Designing a minibinder against Streptomyces levansucrase

The target is a Streptomyces protein listed as levansucrase, possibly a single domain of it. Its binding site consists of a beta strand with neighbouring loops and helices.

Target sequence: MTQQPMNSAPSADKATEYLEAVRGRMRADGCSLTKTTWGDHQVVLGSRSDRKLRWMATKAELFVFAAVVPEVDVRVLAGFTEWAMAFARSARGGVIGARNAASVLPALISGSVQPEAVDWAAADARLLGATVIGRPVTVETAFKGSARVTLHRGRSMYGGMFTGHVLEKAARYFP

Starting binder sequence: MEKILLDSIDYGDDFLRLYRLEDGGFLLRVARNGKYTFYYVPEENKESLPEIIEEEKEKIEKEFQ

A model of the two together, with the target as the first chain:
């Protein structure tokens, strides 16, 4: 006998709860929050600009895209990453060019994350021209009773001076 | 939510860091080569934590040697 509640599966509830927590952490950290869509998926967009003396007062832009999906595989993660990076390229403010590179955290949250997608996220930062640097994030909400987050931590070929800042924000929003 | 560092093990640029949260849960942060992995383990599932730590520690130790 199979009983399927019409309302939800437990792993879907955890992924939605995780997304709401991410929104809260971004809001508390001063990000501007909005919503957008990718295909049939609602996407939370958090954005911020920062300046620091150690960057010679260069502006660092960070765009965080977070969405819940039924399953994360390489195709979905790569497609989301490409879409998010293109969105950020067109949405970013300021002067077009390498000096004002934007960082993107395209995060997919699910109770089902394929190991190959975890490896794909961990393998490298992604580049769109010399202007956008993406670090894909996978969030697996049902891993041995934990939420497991994976991303690449190496310095990117471009914009490496911002790597520490981006990784700190990733750890703050996706602990 | 504030966190308290419970332990930290460094292997050159790689590390494991374990934190306790105010809600009784745990954060485990693992840096291994180019990979960053974070675990949030709620208090009700804390029995899973030792296995996760040991598995990640073994991976780092094998690569470090």

The binder has 65 residues, so every residue numbered above 100 here is the target's. Binder strand 4 pairs with the target through backbone hydrogen bonds from Tyr36, Phe38 and Tyr40 to Leu151, Val149 and Ala147, respectively. At one end, binder Asp14 forms a salt bridge with Arg153, and at the other, the binder's helix meets Lys144.

All structures and outcomes here are computed predictions, untested by experiment. Each mutant is made from the current lead, initially the starting design.

1. Problem: How does the F38V, Y40F mutant stack up against the current lead on predicted binding? Solution: Far behind it. Phe38 on strand 4 rests against Val149, Leu151, Ala171 and Pro175, whereas the mutant cannot be placed reliably. Valine may be too small for this hydrophobic patch, though Y40F could contribute.

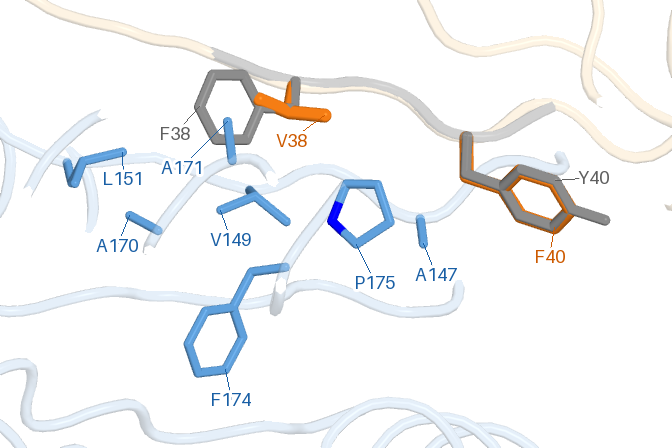
F38V and Y40F are overlaid on the lead's pose near Ala147, Val149 and Leu151, with old side chains gray, new ones orange and target residues blue. The close-ups each come from a single predicted structure, whose polar contacts are dashed; the text goes by what most predictions agree on, which may be fewer bonds.

2. Problem: Relative to the current lead, is Y39W predicted to be a tighter or a looser binder? Solution: Much looser. Tyr39 on strand 4 lies against Phe143 and Arg148. With tryptophan, no convincing complex emerges, suggesting that the larger ring fits this space poorly.

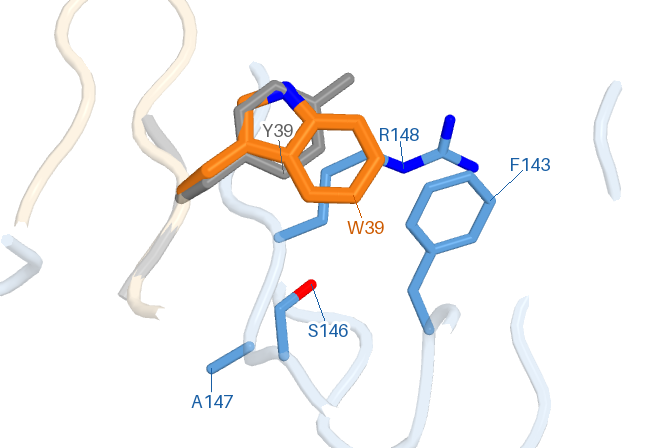
Y39W is overlaid on the lead's pose beside target Phe143 and Arg148.

3. Problem: Which direction does predicted binding move with A31G and E51M? Solution: It stays about flat. Ala31 on strand 3 packs against Arg153, and Glu51 in the helix forms a salt bridge with Lys144. Their replacements only graze those partners, so neither contact appears essential.

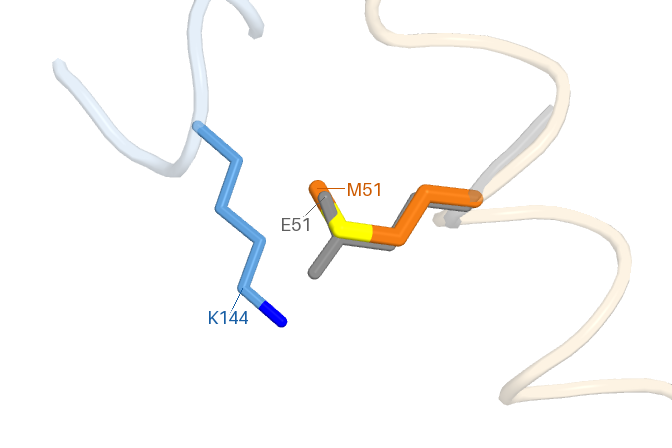
E51M is shown beside target Lys144.

4. Problem: Would the R29M, Y36S mutant be expected to bind more tightly or more loosely than the current lead? Solution: Far more loosely. Arg29 on strand 3 hydrogen-bonds to the Ala171 backbone, while Tyr36 covers Leu151, Arg153 and Leu167. The mutant has no dependable placement. Methionine cannot donate that bond and serine offers little packing surface, so either could be responsible.

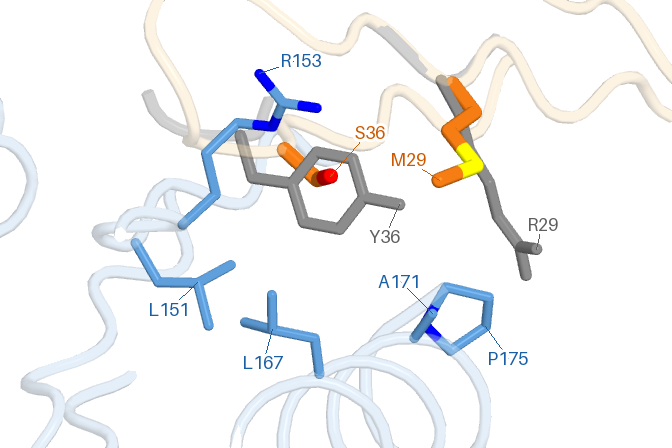
Y36S and R29M are overlaid on the lead's pose near target Leu151, Leu167 and Ala171.

5. Problem: Can I52V out-bind the current lead in the model? Solution: No, it falls far short. Ile52 in the helix leans on Lys144, and valine leaves the binding arrangement uncertain. Losing just one carbon may disturb the fit or the helix's position.

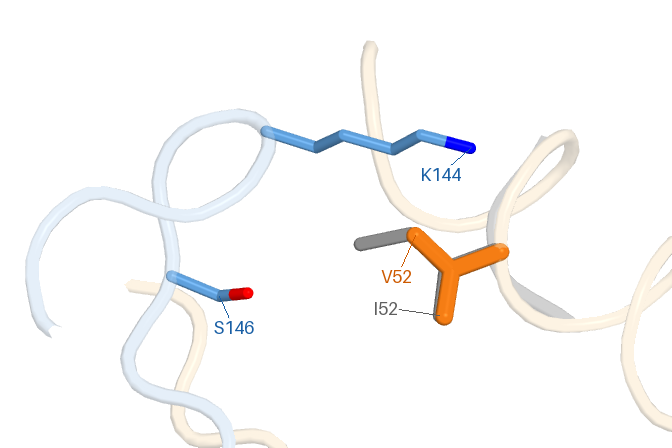
I52V is shown with target Lys144 and Ser146.

6. Problem: How does T37I compare with the current lead on predicted binding? Solution: It comes out ahead and becomes the current lead. Both side chains on strand 4 contact Arg148, but isoleucine may better suit that arginine's hydrocarbon stem. The contacts alone do not explain the gain: binder Asn33 loses its backbone hydrogen bond to Arg153, and Lys35 stops touching Thr150.

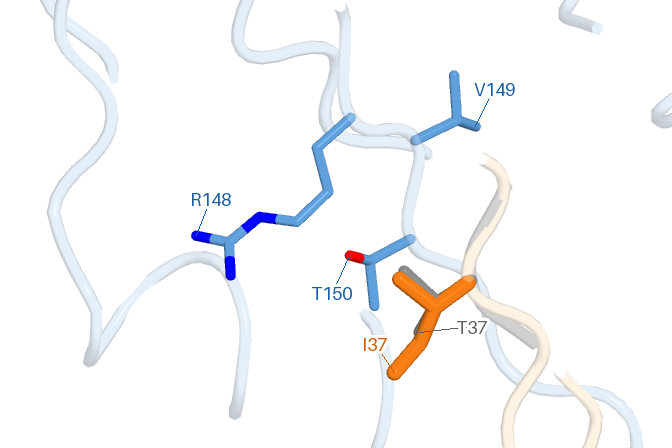
T37I is shown with target Arg148, Val149 and Thr150.

7. Problem: Is the F38M, Y40W mutant modelled as a tighter or a looser binder than the current lead? Solution: Much looser. Both positions keep their backbone hydrogen bonds, but Met38 lacks phenylalanine's contacts with Leu151 and Pro175, and Arg29 loses its bond to Ala171. Reduced hydrophobic coverage is a plausible cause, although Trp40 may also matter.

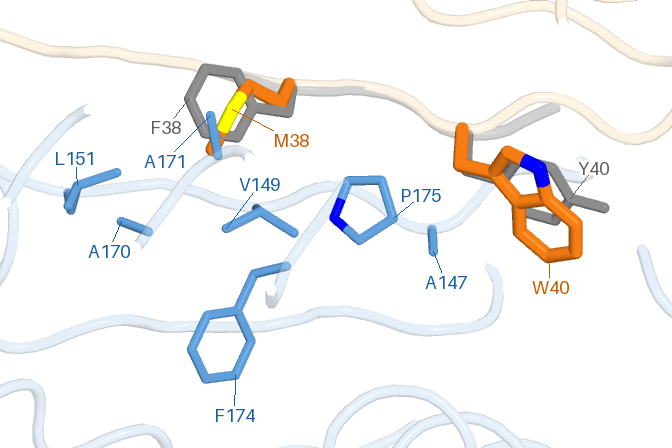
F38M and Y40W are shown near target Ala147, Val149, Leu151 and Ala171.

8. Problem: Which way does computed binding move with Y36E and Y39W? Solution: Sharply downward. Both tyrosines on strand 4 pack against the target, and no reliable complex is found without them. Y39W was already damaging alone, so any added cost of placing glutamate beside Leu151 and Leu167 is unknown.

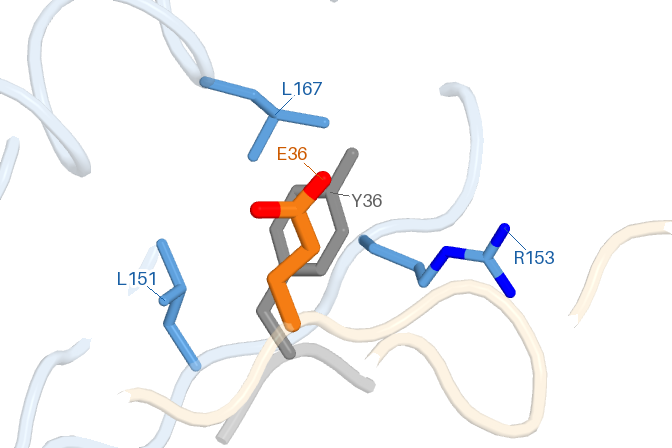
Y36E is overlaid on the lead's pose near target Leu151, Arg153 and Leu167.

9. Problem: Would K35D with Y36V be predicted to bind more tightly or more loosely than the current lead? Solution: Far more loosely. Lys35 on strand 4 touches Ala122 in the lead, but the mutant's position is unresolved. Aspartate may be repelled by nearby Asp119, and valine may not reach the leucines that Tyr36 covers.

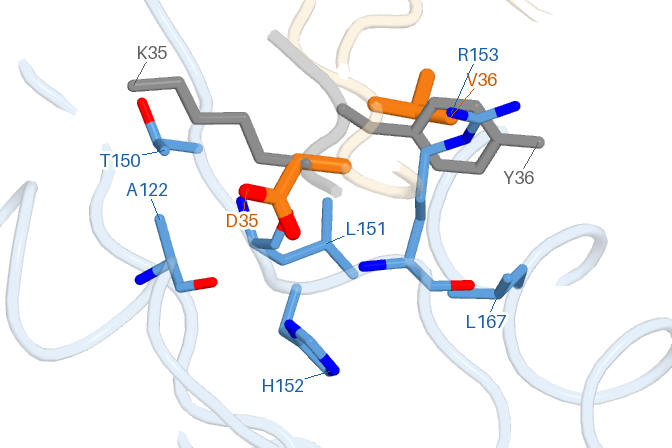
Y36V and K35D are overlaid on the lead's pose near target Ala122, Leu151 and Leu167.

10. Problem: Can the A31P, E51K mutant beat the current lead's predicted binding? Solution: No, it falls well behind, with no trustworthy placement. Proline may distort strand 3 where Ala31 meets Arg153, while lysine replaces Glu51's attraction to Lys144 with a like charge. Since glycine and methionine were tolerated here, distortion or repulsion seems likelier than simple contact loss.

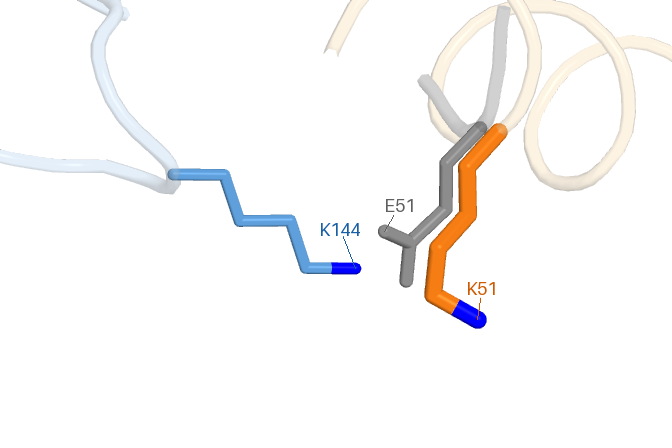
E51K is overlaid on the lead's pose beside target Lys144.

11. Problem: How does K35L with Y40A measure up to the current lead on computed binding? Solution: Roughly level, so the lead stays. Leu35 touches Ala122 as lysine does, and Ala40 keeps the backbone hydrogen bond to Ala147. Position 40 apparently works mainly through its backbone.

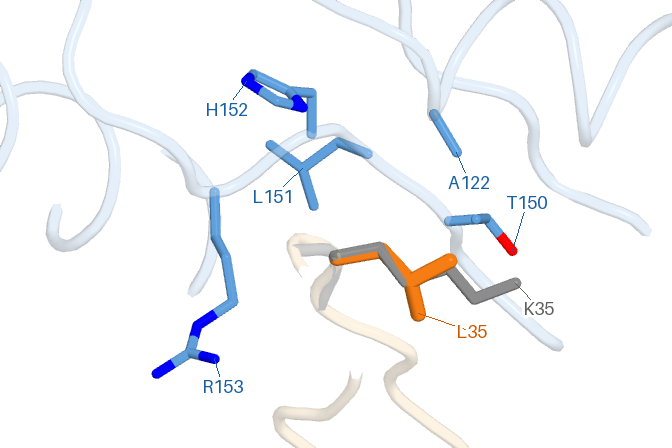
K35L is shown near target Ala122 and Thr150.

12. Problem: Next to the current lead, is I52Q expected to be a tighter or a looser binder? Solution: Much looser. Ile52's packing against Lys144 gives way to a faint touch on Phe143. Asn45 also loses its packing against Gly145, and Ser48 and Glu51 lose their bonds to Lys144. Together with I52V, this suggests that isoleucine helps seat the helix.

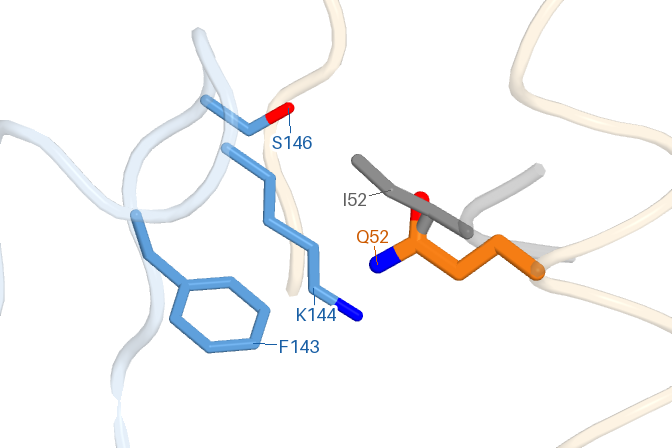
I52Q is shown with target Phe143, Lys144 and Ser146.

13. Problem: In which direction do D13W and Y36H move predicted binding? Solution: Steeply downward. Asp13 in a binder loop bonds to Arg153 through its backbone, and Tyr36 packs against the same residue. The mutant finds no clear fit. Histidine may be too polar for the neighbouring leucines, or tryptophan may upset the loop.

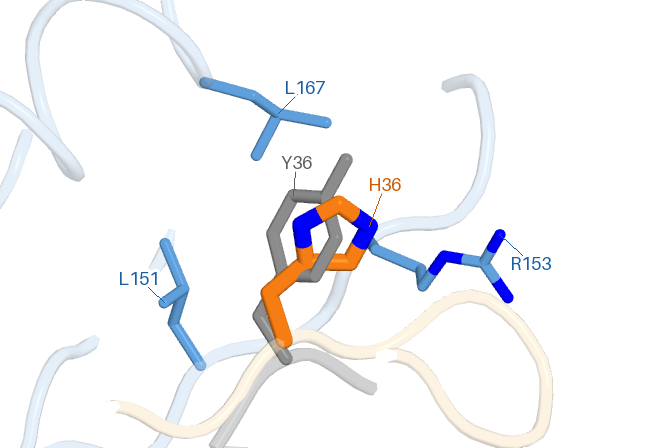
Y36H is overlaid on the lead's pose near target Leu151, Arg153 and Leu167.

14. Problem: Would the F38W, I52N mutant bind more tightly or more loosely than the current lead in the model? Solution: Far more loosely. Its contacts cannot be assigned with confidence. Tryptophan may crowd Phe38's patch around Val149, and asparagine removes Ile52's hydrophobic bulk beside Lys144, but their effects cannot be separated.

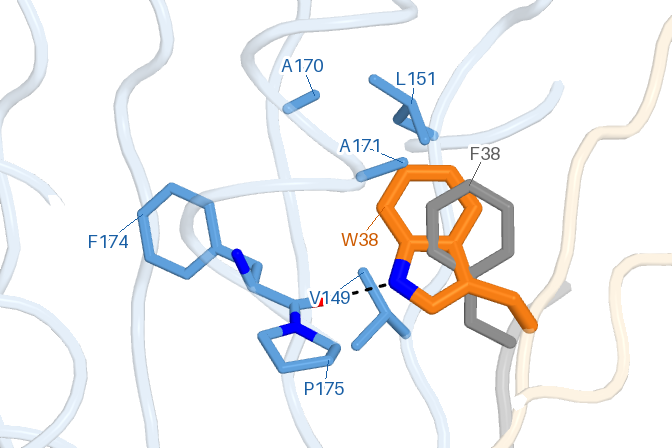
F38W is shown among target Val149, Leu151, Ala171 and Pro175.

15. Problem: Can D13P with Y36Q be expected to out-bind the current lead? Solution: No, it misses by a wide margin, and no credible bound arrangement appears. Proline may reshape the loop that bonds to Arg153, while glutamine puts a polar amide where tyrosine's ring meets Leu151 and Leu167.

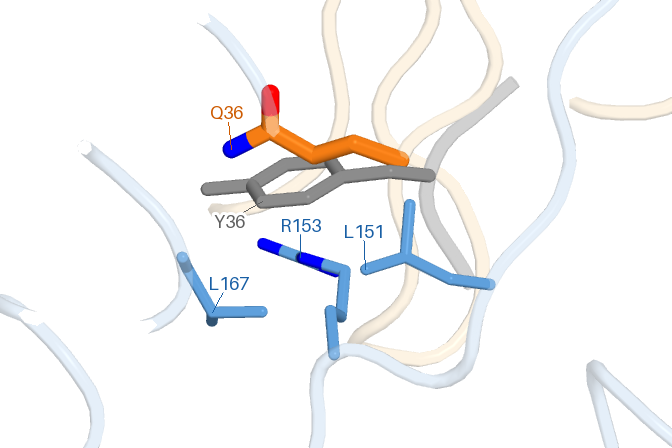
Y36Q is overlaid on the lead's pose near target Leu151, Arg153 and Leu167.

16. Problem: How does the K35R, Y36L mutant stack up against the current lead on predicted binding? Solution: Ahead of it, and both changes join T37I in the current lead. Arg35 keeps the Ala122 contact, regains Thr150 and adds a salt bridge to Asp119. Leu36 preserves tyrosine's backbone bond and its packing against Leu151, Arg153 and Leu167. The salt bridge plausibly explains the gain, but neither change is tested alone.

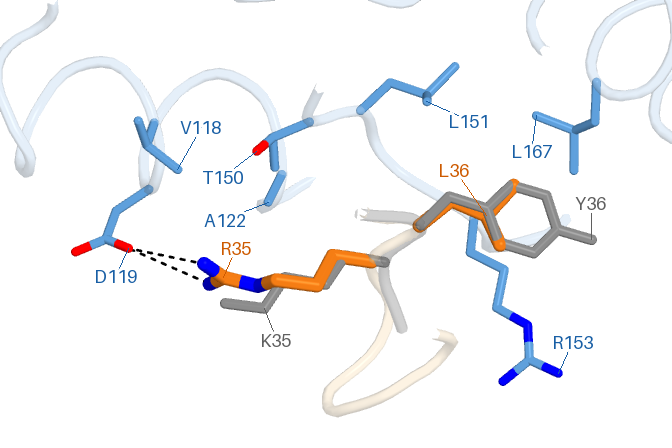
Y36L and K35R are shown with target Asp119, Ala122, Leu151 and Leu167.

17. Problem: Relative to the current lead, is the D7A, G34E mutant predicted to be tighter or looser? Solution: Neither; it binds about as well in the model and is not carried forward. Position 7 on strand 1 makes no lasting target contact either way. In the loop, Glu34 keeps glycine's backbone bonds, adds packing against His152 and bonds to the Gly154 backbone, while Asn33 regains its bond to Arg153. These extra contacts bring no evident benefit.

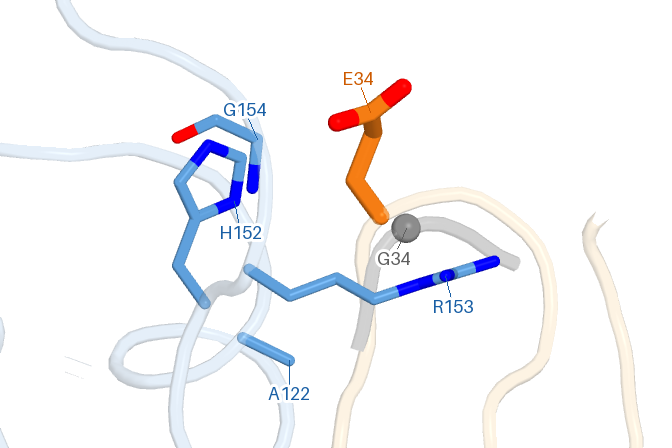
G34E is shown near target His152, Arg153 and Gly154.

The best design overall carries K35R, Y36L and T37I. It is predicted to bind better than the starting design, with a confidently modelled interface.

Final sequence: MEKILLDSIDYGDDFLRLYRLEDGGFLLRVARNGRLIFYYVPEENKESLPEIIEEEKEKIEKEFQ

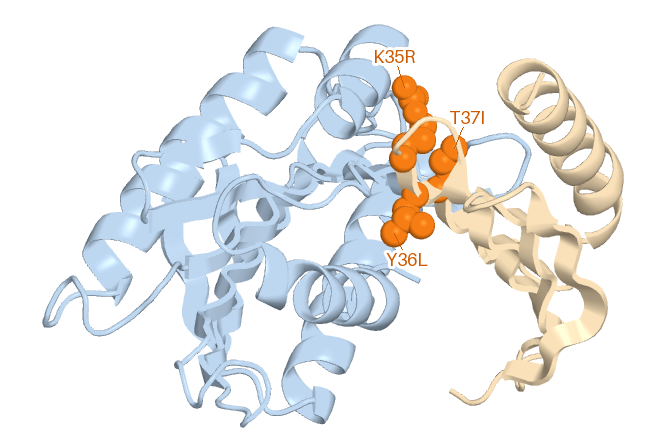
The final complex shows the target in pale blue and the binder in pale orange, with the K35R, Y36L and T37I side chains as orange spheres.

The predictions favor a binder strand that pairs with target Ala147, Val149 and Leu151 and covers the adjoining surface with well-fitted hydrophobic side chains. That means leucine or tyrosine at binder position 36, isoleucine at 37, phenylalanine at 38 and tyrosine at 39. Position 40 can be as small as alanine, and arginine at 35 can reach target Asp119.

At the ends of this strand, the favored design holds target Arg153 with Asp14 and loop backbone bonds, and sets Ile52 against target Lys144. Binder Ser48, Glu51 and Glu55 add polar contacts to that lysine, although Glu51's salt bridge appears dispensable.

The clearest things to avoid are tryptophan at 39 and valine or glutamine at 52, each predicted to be very costly alone. With less certainty, because the changes come in pairs, the predictions also disfavor small or more polar residues at 36, replacements for Phe38, proline at 31, and like charges facing target Asp119 or Lys144.